# Reading side-chain replacements in a minibinder for HslV

The target is the ATP-dependent protease subunit HslV from Aliarcobacter butzleri: MFDATTILAYKGKNKAVIGGDGQVTFGNTVLKGNATKIRTLYKDQILAGFAGSTADAFNLFDMFEGHLEACKGDLLKSVIAFSKEWRKDKVLRRLEAMMIVLNKEKIFILSGNGDVVEPEDGAIASIGSGGNFAISAARALAKHSSLDEEELVKESLMIAGELCIYTNQNIKILKLED

The starting design is a helical minibinder of 66 residues: EFYEEYGLSEEEFEEFILILYEIRREHREEFKGLSPKERLRALFDYLEEESGGFPEMIEFFRRAFQ

Folding the sequences together gives this model.
Amino acid sequence: MFDATTILAYKGKNKAVIGGDGQVTFGNTVLKGNATKIRTLYKDQILAGFAGSTADAFNLFDMFEGHLEACKGDLLKSVIAFSKEWRKDKVLRRLEAMMIVLNKEKIFILSGNGDVVEPEDGAIASIGSGGNFAISAARALAKHSSLDEEELVKESLMIAGELCIYTNQNIKILKLED
Amino acid sequence: EFYEEYGLSEEEFEEFILILYEIRREHREEFKGLSPKERLRALFDYLEEESGGFPEMIEFFRRAFQ
């Protein structure tokens, strides 16, 4: 049984957006196509997405939200503190898992080896099985279309789903806007 | 880099993506009713009809997904 998930985050001029096409399967049966691998955190001020098992997602989201509370919503401080805890835990650091977190100003990509990475352009990040297709589509559409932030993320994930035939296109979108 | 695995320049890959986006938009009702395999086949059939642009890319994906 494979958890095929693609997460794409985009920080545009007016909105921060995250989307996911996560599917939960059991054998040949799709149980739920919109598994909760993306979430808003800290009073809807932070978006987060996770690539890995659903059980690990719940644990790591809860842990990250604890750091957000302790750091009073300061994203960078929270990411640093969370990454130290993740790396320090002998069980958690071995997870083949990645996480994207963002607010309207910054995107960070996190992994169990303790790395904290910002995307090269500061605006587009992806993780998961279809991630290369998703980020490539997002870059092309950002250059060459008039799509708004939500439309860009949705269409990019749809294209990734067309080209990565092991996923469905049950896409969920979350956003921050003012 | 990623697109180089498919023998394309960055600009060619961006054009490929834009054409896929337009095909999906023009045929979205048809695509809603298809399985993933059926959608991929239909997508490449439409892309081939517009072919002058990407015959090598179409051939690459057809071989990969038989």

## The site

The site is mostly helical. One target stretch presents F133, S136, A137, A140, L141 and H144. Another places hydrophobic M158, I159 and L163 beside acidic E155 and E162, then leads into a loop carrying I165. Throughout, residues numbered up to 66 are the binder's, and higher numbers are the target's.

All structures and effects here come from a structural model and are plausible predictions, untested by experiment. Each candidate is built on and compared with the running best, initially the starting design, and its replacements are dropped unless stated otherwise.

## Candidate 1: Y3F, L18E, Y21L

Y3, in helix 1, has no lasting target contact. In helix 2, L18 rests on target H144, and Y21 lies against L141, L147 and E155. Predicted binding is greatly reduced, and the binder cannot be placed reliably. Shrinking the aromatic side chain or charging position 18 could each spoil the packing.

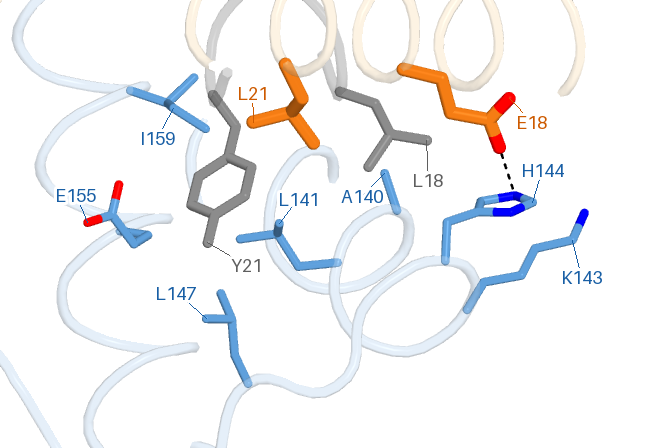
Y21L and L18E near target L141, H144, L147 and E155, with old side chains gray, new ones orange and target residues blue. Only one of the repeated predictions is pictured each time, with dashes for its possible hydrogen bonds; the text counts only contacts that most of the models share.

## Candidate 2: E14A, F65V

E14, in helix 2, touches target A140, forms a salt bridge with K143 and hydrogen-bonds to H144. F65, in helix 4, meets I165. Predicted binding is essentially unchanged. A14 only grazes A140 and H144, and V65 has no stable partner, suggesting that the lost contacts contribute little or that the two effects cancel.

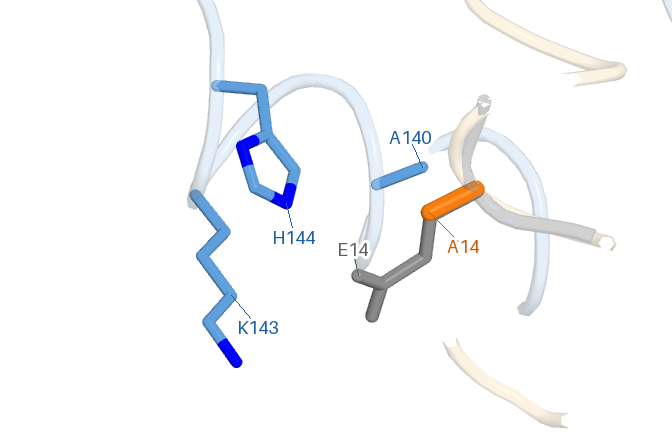
E14A beside target A140, K143 and H144.

## Candidate 3: F2L, E14W, R24E

F2, in helix 1, lies on target N132 and F133, and E14 pairs with K143. R24, in helix 2, bridges to E155 and touches M158 and E162. The combination is computed to be strongly unfavorable. No dependable complex emerges. Charge reversal beside two target glutamates is a plausible cause, though the other replacements may contribute.

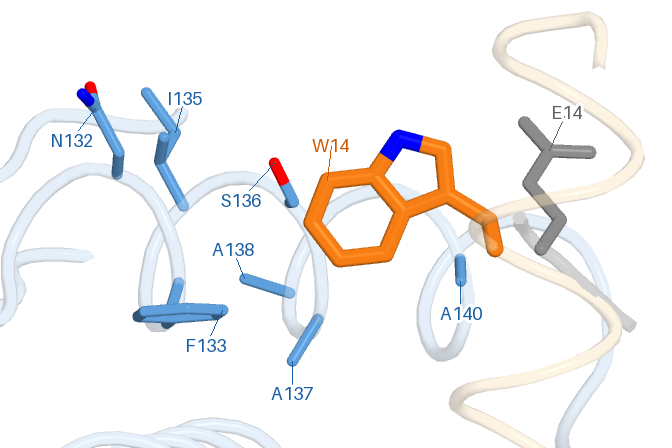
E14W laid onto the earlier design's pose, near target S136, A137 and A140.

## Candidate 4: E14A, F65W

E14 again starts against target A140, K143 and H144, and F65 against I165. Predicted binding is improved, and both replacements enter the running best.

A14 just brushes A140, while W65 spreads over L163, C164 and I165 and hydrogen-bonds to the L163 backbone. Candidate 2 differs only at position 65, so the advantage over it belongs to tryptophan, probably because the indole offers both a broad surface and an NH donor.

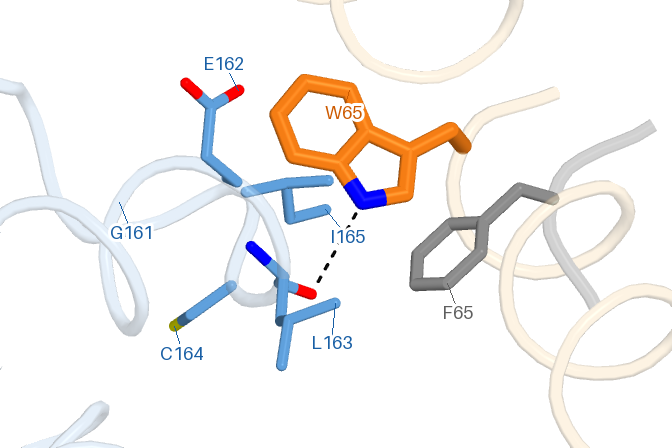
F65W beside target L163, C164 and I165.

## Candidate 5: L18E, R24A

L18 leans on target H144, while R24 now forms salt bridges with both E155 and E162 and touches M158. This pair sharply reduces predicted binding, leaving the binder's placement uncertain. Alanine cannot complement the acidic patch, and glutamate may be a poor substitute for leucine's nonpolar surface.

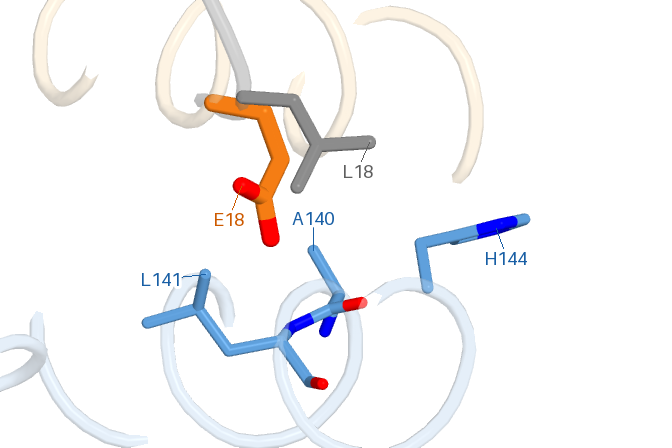
L18E laid onto the earlier design's pose, with target A140, L141 and H144.

## Candidate 6: F13M, R25K, R41N

F13, in helix 2, sits against target S136. Neither R25 in the same helix nor R41 in helix 3 consistently reaches the target. The set is computed to be strongly favorable, and all three are carried forward.

M13 only skims S136, and K25 and N41 stay off the interface, so the contacts do not explain the gain. Flexible methionine might fit more easily than a rigid ring, but its effect is not isolated.

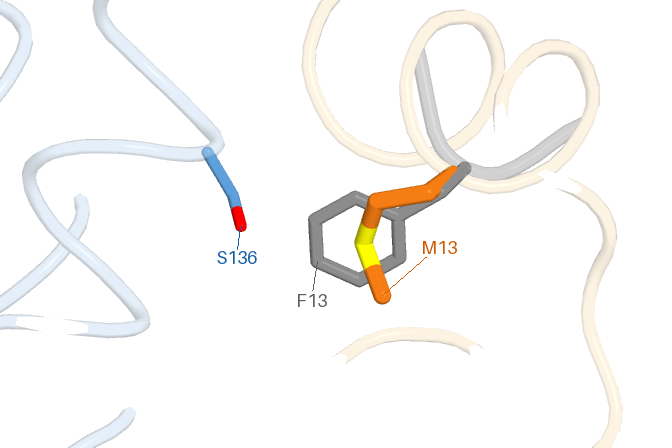
F13M next to target S136.

## Candidate 7: R24I, A64V

R24 engages target E155, M158 and E162, and A64 in helix 4 lightly touches I165. Here predicted binding is reduced. I24 contacts only E162, V64 remains marginal, and binder Y21 trades L147 for I159. Losing both salt bridges is the likeliest cost.

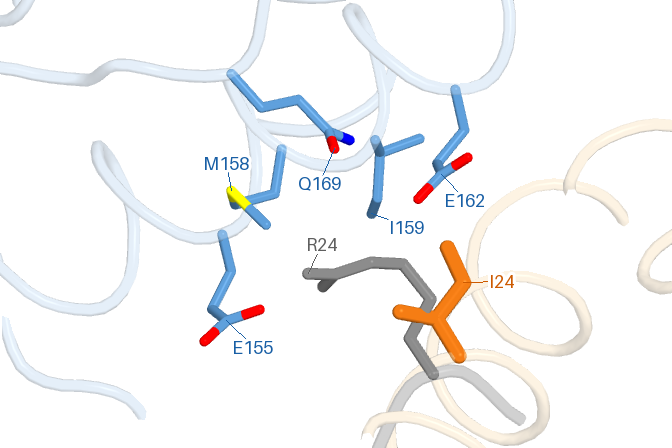
R24I among target E155, M158 and E162.

## Candidate 8: A14I, L18K

A14 rests on target A140, and L18, one turn along, on H144. The result is a large reduction in predicted binding. Yet I14 reaches both A140 and H144, and K18 keeps H144, so lost contacts are no explanation. Crowding at 14 or a poorly accommodated charge at 18 may be responsible.

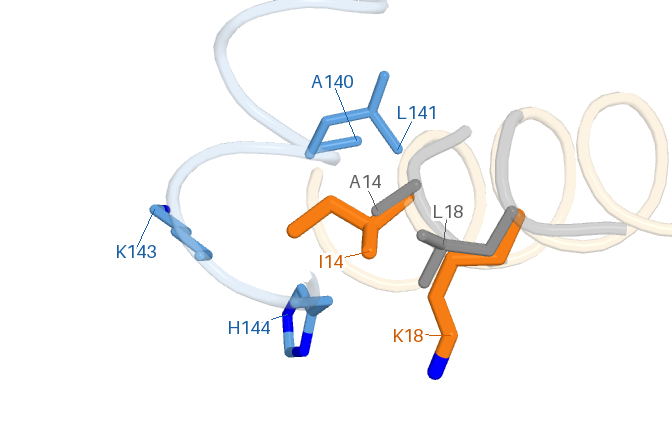
A14I and L18K facing target A140 and H144.

## Candidate 9: F2Y, R39W

F2 touches target N132, F133 and S136. R39, in helix 3, forms a salt bridge with E162 and a hydrogen bond to Q169. Together the replacements are computed to be highly unfavorable.

Y2 adds hydrogen bonds to S136 and the N132 backbone, and W39 makes one to E162. However, the salt bridge and Q169 bond disappear, and helix 2 contacts rearrange, with A14 and I17 leaving A140. The new bonds apparently cannot offset these changes.

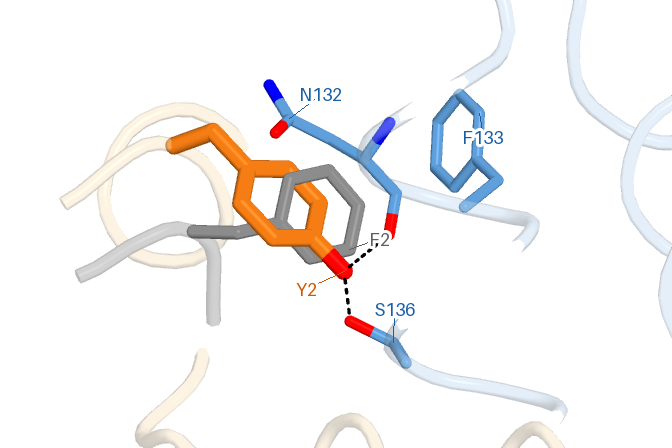
F2Y with target N132, F133 and S136.

## Candidate 10: Y21L, W65F

Y21 spans target L141, L147 and E155, while W65 covers L163 through I165. Predicted binding is much reduced, and no trustworthy bound arrangement is found. Both side chains shrink and lose a hydrogen-bond donor, which may loosen two separate anchors at once.

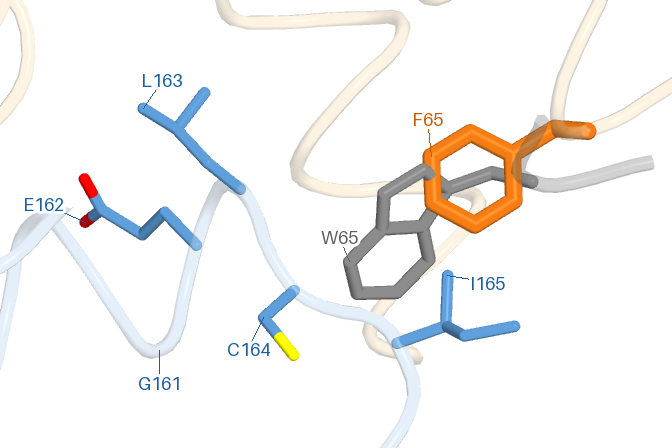
W65F near target L163, C164 and I165.

## Candidate 11: F60Y, F61L

In helix 4, F60 has no regular target partner, and F61 lies against F133 and L163. These replacements improve predicted binding and join the running best.

Y60 grazes F133, and L61 retains only L163. Elsewhere, M13 settles against S136, while A14 eases off A140 and F44 off L163. The contacts offer no clear explanation, although a smaller residue at 61 might let the helices seat differently.

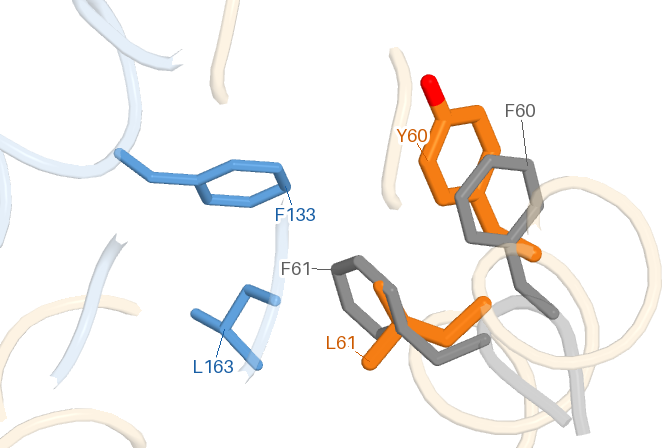
F61L and F60Y beside target F133 and L163.

## Candidate 12: Y21L, R24Q, W65F

Y21 contacts target L141, L147 and E155, R24 pairs with E155 and E162, and W65 bonds to the L163 backbone. The trio is computed to be very unfavorable. The complex is too uncertain to read, but neutral glutamine presumably adds lost charge pairing to the costs in candidate 10.

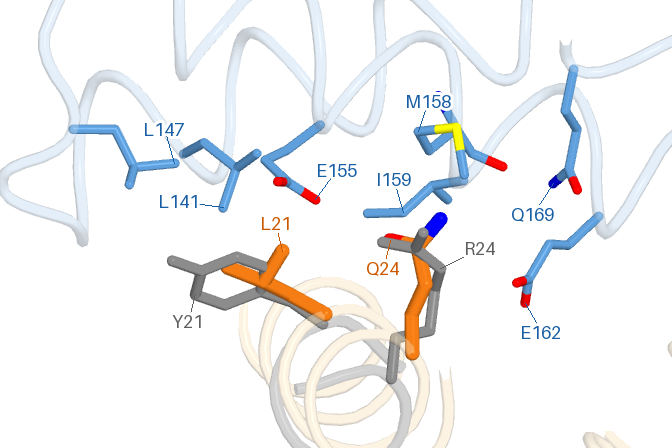
R24Q and Y21L near target L141, L147, E155 and E162.

## Candidate 13: A14L, I17V, R24N

Along helix 2, A14 skims target A140, I17 nestles among A137, A140 and I159, and R24 bridges the two glutamates. Predicted binding is reduced by a wide margin.

L14 reaches A140 and H144, but V17 loses A140, and N24 offers only a hydrogen bond to E162. W65 also leaves L163, moving its backbone bond to E162. Looser central packing, lost salt bridges and bulk at 14 could all contribute.

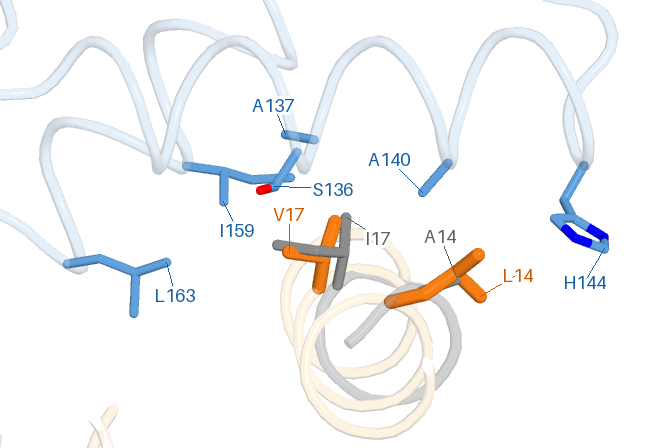
I17V and A14L with target A137, A140, H144 and I159.

## Candidate 14: Y21L, W65F

This pair returns on a running best that now carries Y60 and L61. Y21 still meets target L141, L147 and E155, and W65 still covers L163 through I165. Predicted binding is again greatly reduced, with no reliable placement. The altered helix 4 does not appear to compensate.

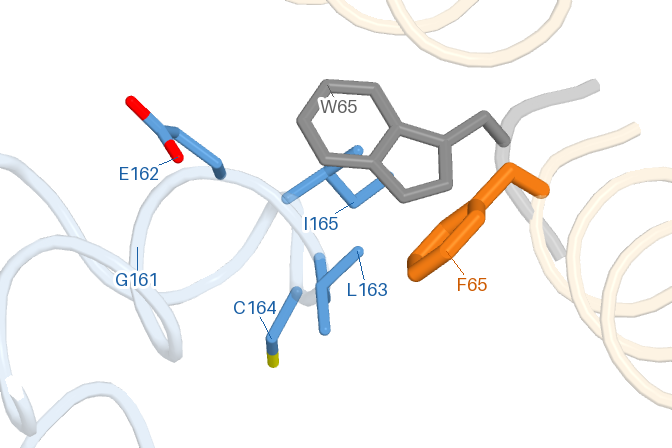
W65F alongside target G161 through I165.

## Candidate 15: Y21K, R39H

Y21 lies on the target's L141, L147 and E155, and R39 links to E162 and Q169. The change is computed to be markedly unfavorable, and the bound geometry is unresolved. Lysine could in principle pair with E155, but it lacks a ring to cover the leucines. Histidine, shorter and mostly neutral, probably cannot reproduce arginine's salt bridge.

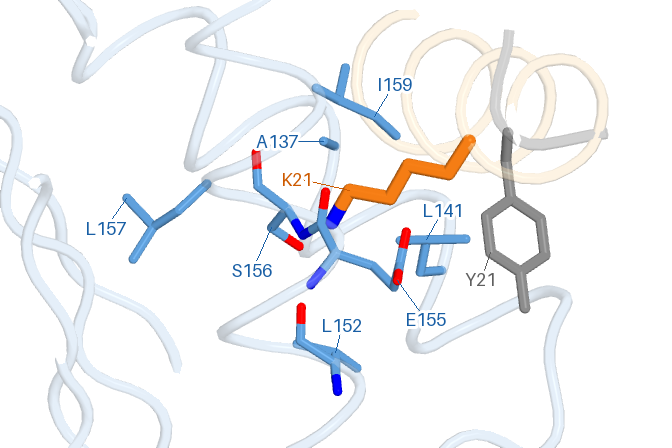
Y21K laid onto the earlier design's pose, near target L141, E155 and I159.

## Candidate 16: F2Y, E10M

F2 touches target N132 and F133, while E10 in helix 2 has by now no persistent contact. Predicted binding stays about level. Neither Y2 nor M10 holds on to the target, which suggests that the contacts at position 2 are dispensable. It also points to R39W as the likelier problem in candidate 9, although the backgrounds differ.

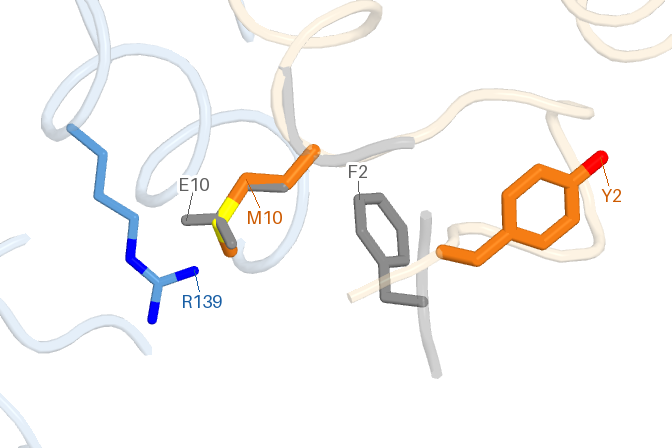
F2Y and E10M with target R139, the old binder laid onto the new pose.

## Candidate 17: E1S, Y6I

E1, at the binder's N terminus, has no settled target partner, and Y6 in helix 1 rests on F133. The pair is computed to be favorable and is kept.

S1 remains free, I6 keeps the F133 contact, and Y60 and L61 now also press against that ring. The smaller isoleucine may let helix 4 close in, though removing the charge at position 1 could matter too.

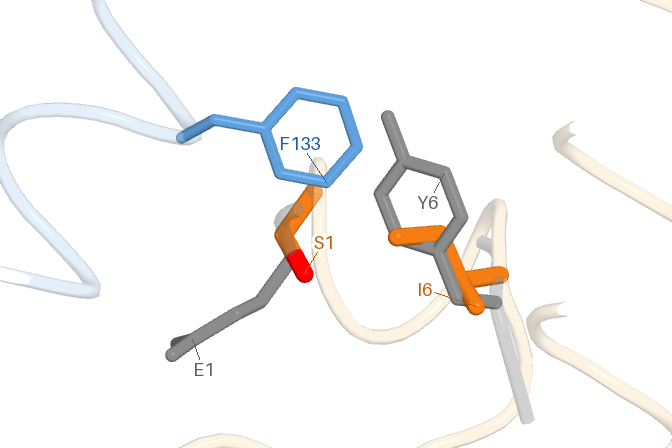
Y6I and E1S with target F133.

## The resulting design

Candidate 17 is the best overall, with predicted binding greatly improved over the start. It carries E1S, Y6I, F13M, E14A, R25K, R41N, F60Y, F61L and F65W.

Its sequence is: SFYEEIGLSEEEMAEFILILYEIRKEHREEFKGLSPKERLNALFDYLEEESGGFPEMIEYLRRAWQ

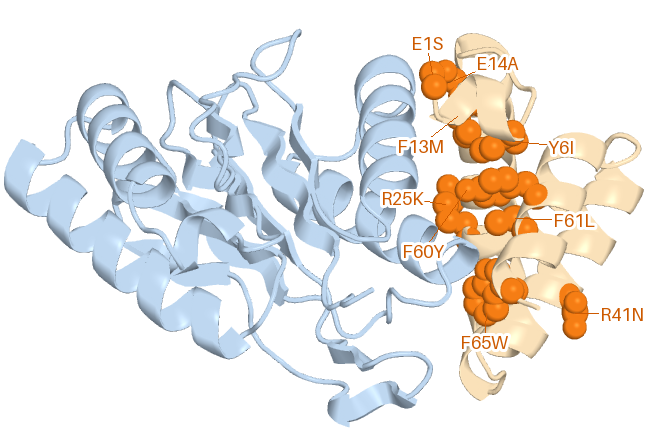
The final complex, with the target pale blue, the binder pale orange and side chains that differ from the start as orange spheres.

## What this target wants from a binder

The predictions favor a hydrophobic face on helix 2, with I17 over target A137, A140 and I159, F16 and L20 against L163, L18 on H144, and aromatic Y21 across L141 and L147. Beside it they favor long, positive side chains, with R24 and R39 serving the acidic patch of E155 and E162.

Tryptophan is the best-supported choice at 65, where it covers the target loop and bonds to the L163 backbone. Target F133 is surrounded by the largely nonpolar F2, I6, M57, Y60 and L61, while methionine at 13 and a small alanine at 14 suffice opposite S136 and A140.

The predictions argue against removing either interface arginine, giving up the ring at 21, charging position 18, or putting a bulky hydrophobic residue at 14. Each warning rests on replacements made in combination, so the individual costs remain uncertain.